Researcher: The target is a carbohydrate-binding domain-containing protein from Cytophagaceae.

Target sequence: MKTFIFSILLVTSCRAFAQTPIDLKTLIGKPREVAEQQLTAWNIPVTPSTDDTGLWVGYDEGIQIKFKKDIITTIWIEFTDRRSGAFPFVVDAVVTPNVDIRNVVKVLGNPSETEEGFTIGDKTSGWVKWITKAYQLHCQVSDSEIYMVTLMEPDWYPGKD

Starting minibinder: MVKVTVKGKTVTVDVEAPKPRILKIFLIKDDEGREYLIRVKIEYDEDEDEYEITVFVNDEDGHLKVKEKTVPAEDIDSVEIDVD

Predicted structure:
Amino acid sequence: MKTFIFSILLVTSCRAFAQTPIDLKTLIGKPREVAEQQLTAWNIPVTPSTDDTGLWVGYDEGIQIKFKKDIITTIWIEFTDRRSGAFPFVVDAVVTPNVDIRNVVKVLGNPSETEEGFTIGDKTSGWVKWITKAYQLHCQVSDSEIYMVTLMEPDWYPGKD
Amino acid sequence: MVKVTVKGKTVTVDVEAPKPRILKIFLIKDDEGREYLIRVKIEYDEDEDEYEITVFVNDEDGHLKVKEKTVPAEDIDSVEIDVD
């Protein structure tokens, strides 16, 4: 009885430490050491690219992480099933695989930028972007569904070193 | 080998026979300092004796371009793909 109760309590204690929901935008601007701890806690396996220590790749998960000077600056996440896997992705709990972009707009508000000629809700392909104080969020959209996401540092601009 | 050119920069993927799938990932810079993520996927189609090559290119802003090419297996060592 007491030994069985003690074992049950240990299992219950493990369950009581429920995992923090995955939220990749929290990694932007974090140092490599913090990123390693958090990715391990989320059970997201990534490895350094063979020839580029500034790139980590999750080949089966469809995630790539870029560092500059040991700081995460960019994360690419692929939702398509192109043998890279479908990665569960959480940005404010609404950006997930197969999510309709209109549902994301309801939660995040109007995008800061939208591809020229693209209208949200059309069956065409395009992109939309939100710029916040903590990150930028870029979404590739086709048939109203998000199929790829890119997270960037908040002050990113094309060609930033 | 498969040569992929993006913004005037070339990466190569050596195809060792006979693997069903190869995925190689590169990070390159163009002459303006802009970075591009290149994913080269090469799949062998045993029934047709062909390779299907798919190239995914993302810039730092996340914009994606995709280019596909299918070649007979005998031609795999002379493939060139240019992605604008």

Modeller: All structures and outcomes here come from comparing computed interfaces, and none is measured.

Researcher: What does p.Leu37Phe/p.Lys41Glu do to the binder?

Modeller: Predicted binding is greatly reduced, and no reliable pose emerges. Leu37, on strand 4, rests against the target's Leu55, Gln64 and Trp76, while Lys41 has no lasting contact. A phenyl ring may crowd that site, but the charge reversal could also be responsible.

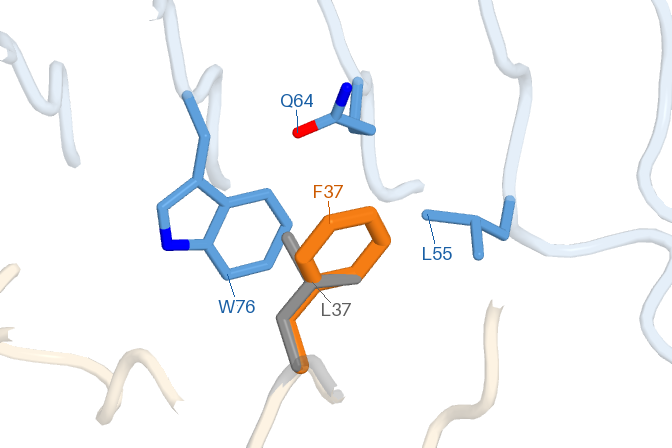
The p.Leu37Phe mutation overlaid on the earlier pose near Leu55, Gln64 and Trp76, with the old side chain gray, the new one orange and target residues blue. The close-ups each come from a single predicted structure, whose polar contacts are dashed; the text counts only contacts that most of the models share.

Researcher: And p.Pro18Asp, in a loop?

Modeller: Predicted binding is improved, so this becomes the template. Neither residue holds a contact with the target, so the effect is presumably indirect. Elsewhere, the binder gains hydrogen bonds from Arg39 to the target's Gln64 and from the Asp59 backbone to its Trp76.

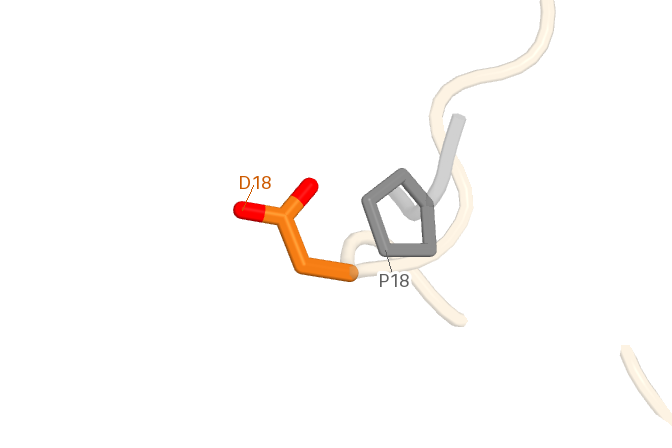
The p.Pro18Asp mutation, with no target residue close enough to draw.

Researcher: What about p.His63Asn, on strand 6?

Modeller: On this template, predicted binding is sharply reduced. His63 lies against the target's Trp127 and hydrogen-bonds to its His138. With the smaller asparagine there is no trustworthy pose, so the cause is uncertain.

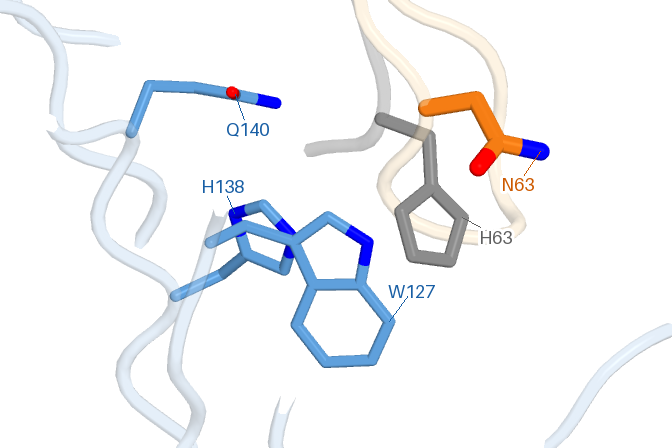
The p.His63Asn mutation overlaid on the earlier pose near Trp127, His138 and Gln140.

Researcher: How does p.Ile25Asn fare, on strand 3?

Modeller: It reduces predicted binding. Isoleucine touches the target's Val57 and Gln64, whereas asparagine keeps only Gln64. A polar amide is probably a poor partner for the nonpolar valine.

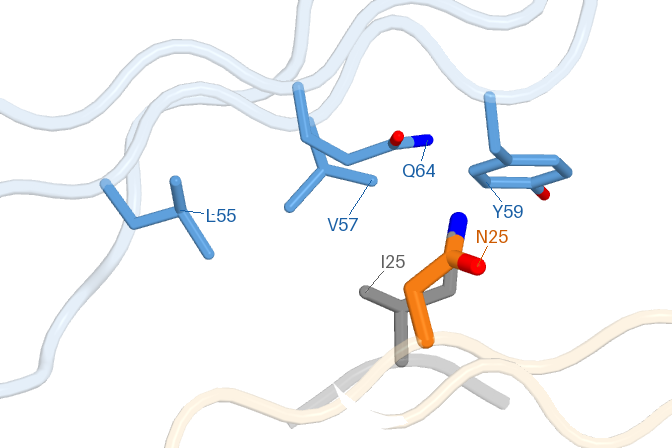
The p.Ile25Asn mutation near Leu55, Val57, Tyr59 and Gln64.

Researcher: What happens with p.Glu35Lys/p.Glu60Asn?

Modeller: Predicted binding is much reduced, with no dependable pose. In the template, both glutamates form salt bridges with the target's Lys66, and Glu60 also leans on its Trp156. Removing those acids while adding a positive charge plausibly repels the lysine, though the mutations' shares are unknown.

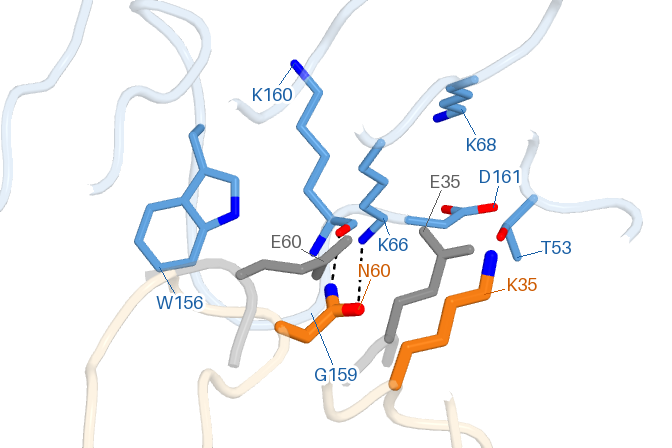
The p.Glu35Lys/p.Glu60Asn mutations near Lys66, Lys68, Trp156 and Asp161.

Researcher: And p.His63Leu?

Modeller: Predicted binding is heavily reduced. Leucine gives up histidine's contacts with the target's Trp127 and His138 and only grazes Gln140 and Tyr147. The binder's Glu35, Asn58 and Leu64 lose packing too. Leucine's side chain cannot hydrogen-bond, which may matter here.

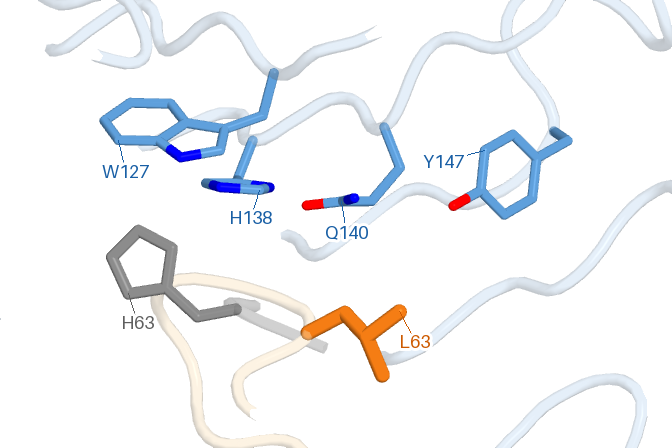
The p.His63Leu mutation near Trp127, His138, Gln140 and Tyr147.

Researcher: What about the neighbouring p.Leu64Lys?

Modeller: Here predicted binding is reduced. Leucine nestles against the target's Gln140, Tyr147 and Met148. Lysine keeps Met148 and forms a salt bridge with Glu78, but the pose moves and the binder's Ile25 leaves the target's Gln64. The charge pair apparently cannot repay the lost packing.

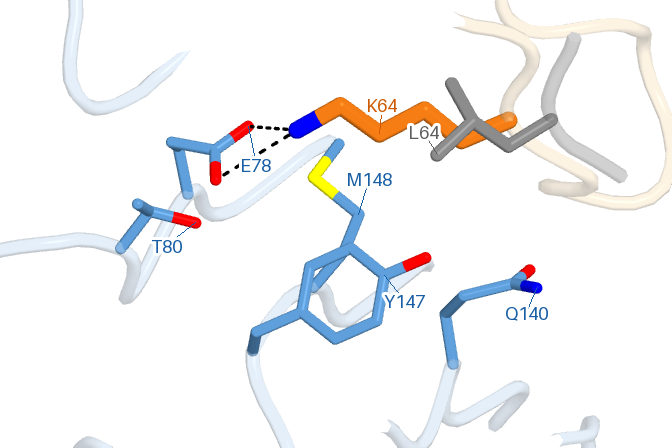
The p.Leu64Lys mutation near Glu78, Gln140, Tyr147 and Met148.

Researcher: What does p.Glu35Met do, on strand 4?

Modeller: Predicted binding is reduced. The salt bridge and packing with the target's Lys66 disappear, and methionine merely brushes its Asp161. The binder's Glu60 also ends up near that like-charged aspartate. This suggests position 35 needs its negative charge.

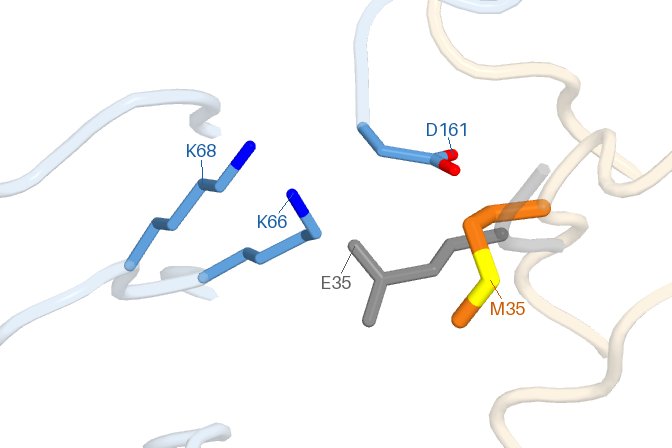
The p.Glu35Met mutation near Lys66, Lys68 and Asp161.

Researcher: And p.Leu27Phe, on strand 3?

Modeller: The variant has strongly reduced predicted binding and no credible pose. Leucine fits among the target's Thr53, Leu55 and Lys66, where a larger, rigid ring probably lacks room.

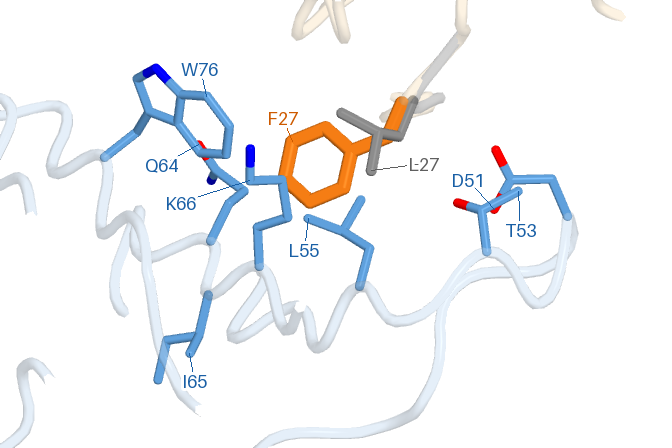
The p.Leu27Phe mutation overlaid on the earlier pose near Thr53, Leu55, Lys66 and Trp76.

Researcher: How about p.Asn58Trp/p.Glu60Trp?

Modeller: Together they reduce predicted binding. Position 58 leaves the target's Trp76 and hardly reaches Gln140, while position 60 trades Lys66 and Trp156 for Pro158. The binder repositions, bringing its Lys41 against the target's Asp81 but losing contacts made by its Leu37, Asp59 and Asp61. The added bulk may force that movement, though neither mutation can be singled out.

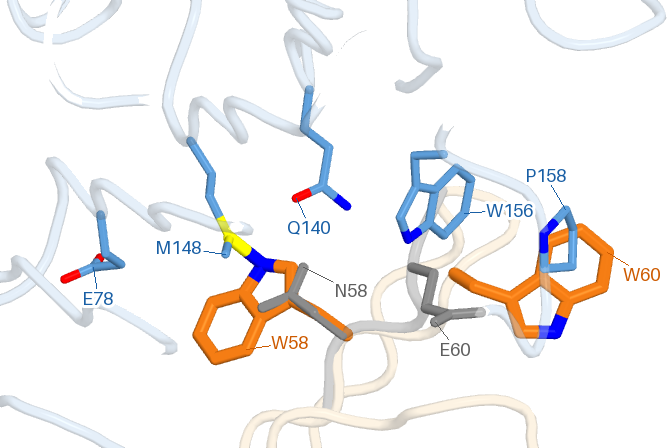
The p.Asn58Trp/p.Glu60Trp mutations near Gln140, Trp156 and Pro158, with the old binder overlaid on the new pose.

Researcher: What does p.Phe56Lys do, on strand 5?

Modeller: Predicted binding is greatly improved, making this the template. Phenylalanine scarcely meets the target's Glu78, whereas lysine forms a salt bridge with it. Unlike position 64, this site seems to offer that charge pair with little packing to sacrifice.

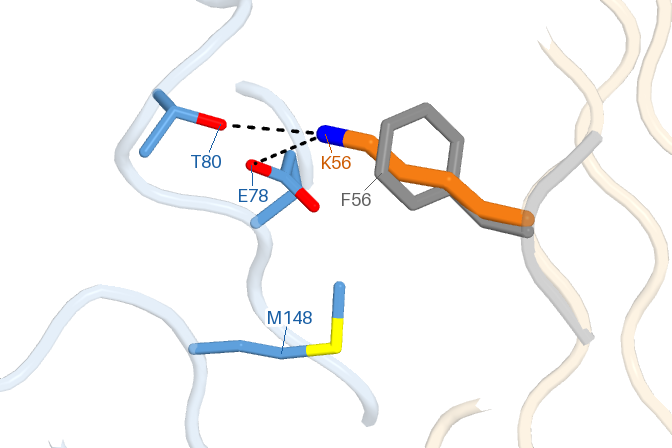
The p.Phe56Lys mutation near Glu78, Thr80 and Met148.

Researcher: And p.Asp61Asn, in the loop after that strand?

Modeller: Predicted binding is essentially unchanged, so the template stays. The salt bridge with the target's Lys129 becomes a hydrogen bond, packing on Trp156 persists, and Met152 comes into contact. The binder's Lys56 also pairs with the target's Asp81. These gains may offset the lost charge.

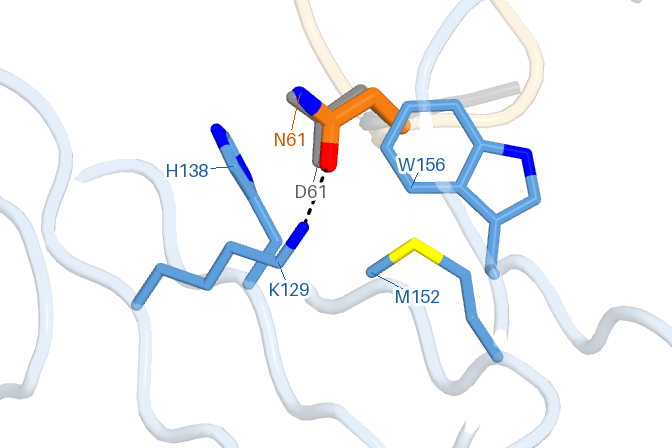
The p.Asp61Asn mutation near Lys129, His138, Met152 and Trp156.

Researcher: What does p.His63Asn do on the current template?

Modeller: This time predicted binding is about unchanged, and the mutation is not kept. Asparagine retains packing on the target's Trp127 and a hydrogen bond to His138. The backbones of the binder's Asp61 and Leu64 gain hydrogen bonds to the target's His138 and Gln140, while Asp61 loses Lys129 and Trp156. Perhaps Lys56 now anchors the binder well enough to tolerate a smaller polar residue.

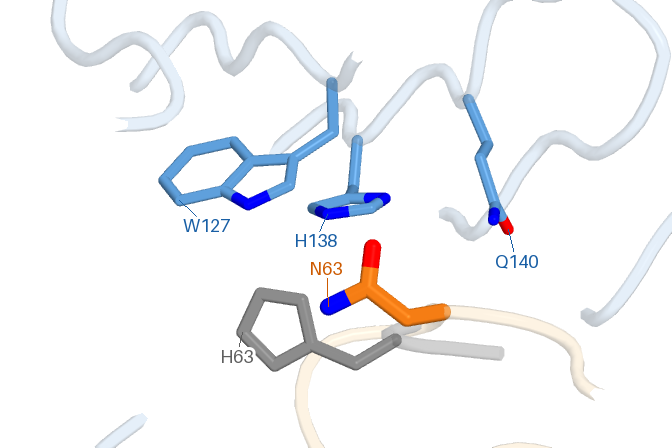
The p.His63Asn mutation near Trp127, His138 and Gln140.

Researcher: What about p.Glu60Ile/p.Gly62Gln?

Modeller: Predicted binding is severely reduced, and the pose cannot be trusted. Isoleucine cannot reproduce Glu60's salt bridge with the target's Lys66. Gly62 hydrogen-bonds through its backbone to the target's Gln140, an approach that a side chain might obstruct. Either could be to blame.

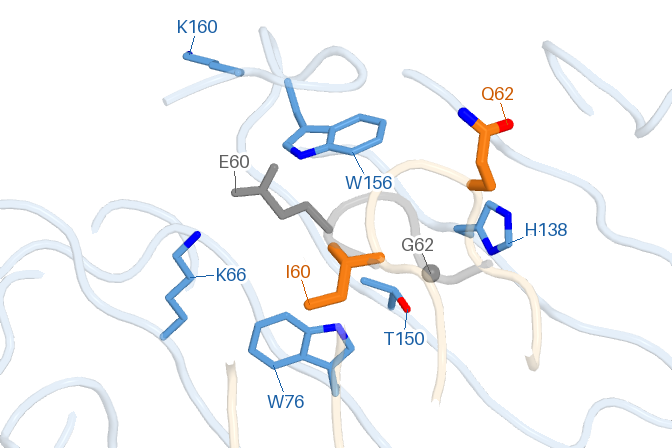
The p.Glu60Ile/p.Gly62Gln mutations near Lys66, Trp76, His138 and Trp156.

Researcher: And p.Arg39Lys/p.Gly62Pro?

Modeller: Predicted binding is reduced by a wide margin. Arg39 rests on the target's Glu78, and lysine forms a salt bridge there and a hydrogen bond to Gln64. Proline loses the backbone bond to the target's Gln140, and the binder's Asn58, His63 and Leu64 all lose packing. Proline, rigid and lacking an amide hydrogen, is the likelier cause, but no variant isolates it.

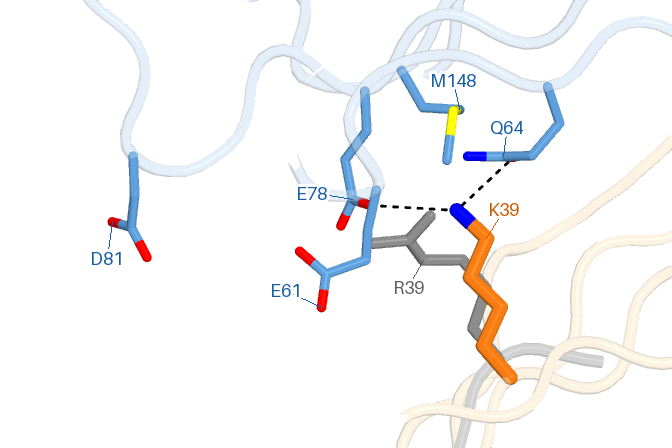
The p.Arg39Lys mutation near Gln64, Glu78 and Asp81.

Researcher: How does p.Asn58Gln/p.Asp61Asn fare?

Modeller: Predicted binding is improved, and both mutations enter the template. The longer glutamine keeps the target's Trp76 and also reaches Met148. Asn61 again swaps the Lys129 salt bridge for a hydrogen bond and touches Met152 and Trp156. Since p.Asp61Asn alone makes little difference, Gln58 probably supplies the gain, by itself or together with Asn61.

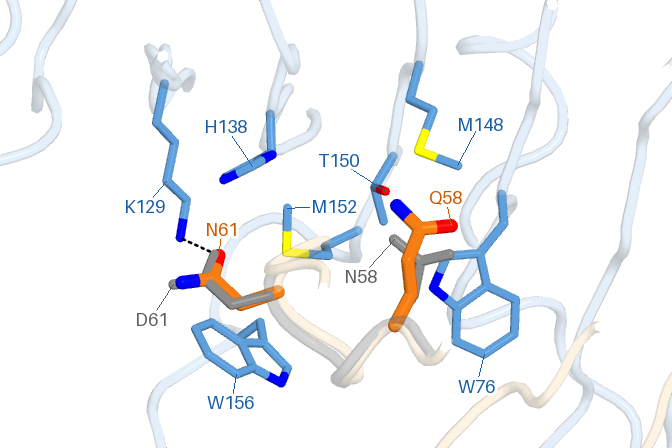
The p.Asn58Gln/p.Asp61Asn mutations near Trp76, Lys129, Met148, Met152 and Trp156.

Researcher: Which design is best overall?

Modeller: The one carrying p.Pro18Asp/p.Phe56Lys/p.Asn58Gln/p.Asp61Asn. Its predicted binding is greatly improved over the start, and its interface is modelled with confidence.

Final sequence: MVKVTVKGKTVTVDVEADKPRILKIFLIKDDEGREYLIRVKIEYDEDEDEYEITVKVQDENGHLKVKEKTVPAEDIDSVEIDVD

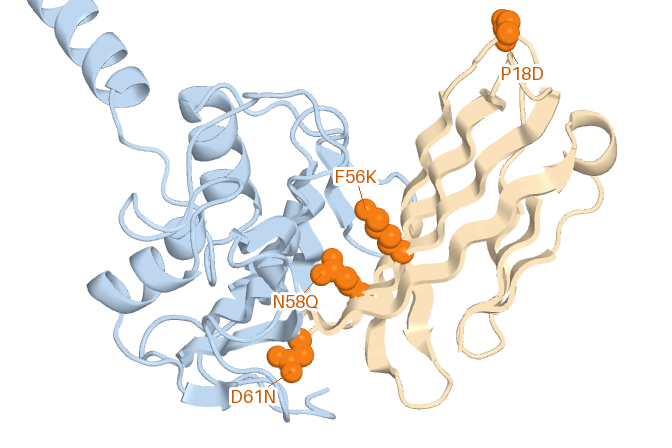
The final complex, with the target pale blue, the binder pale orange and side chains that differ from the start as orange spheres.

Researcher: What does this target want from a binder?

Modeller: The predictions favor aliphatic side chains at binder positions 25, 27 and 37, against the target's Leu55, Val57 and Trp76, and at 64, against Tyr147 and Met148. They favor complementary charges nearby: Glu35 and Glu60 for the target's Lys66, and Lys56, alongside Arg39 and Lys41, for its Glu78 and Asp81.

In the binder, glutamine suits position 58, either aspartate or asparagine serves at 61, and glycine is safest at 62. Histidine is the most dependable choice at 63, facing the target's Trp127 and His138. Aspartate at 18 helps for reasons the contacts leave unclear.

The predictions argue against phenylalanine at 27, leucine at 63, polar replacements at 25 or 64, and removing the acid at 35. Large rings at 37, 58 and 60 and substitutions at 62 also look risky, though that evidence comes only from paired mutations.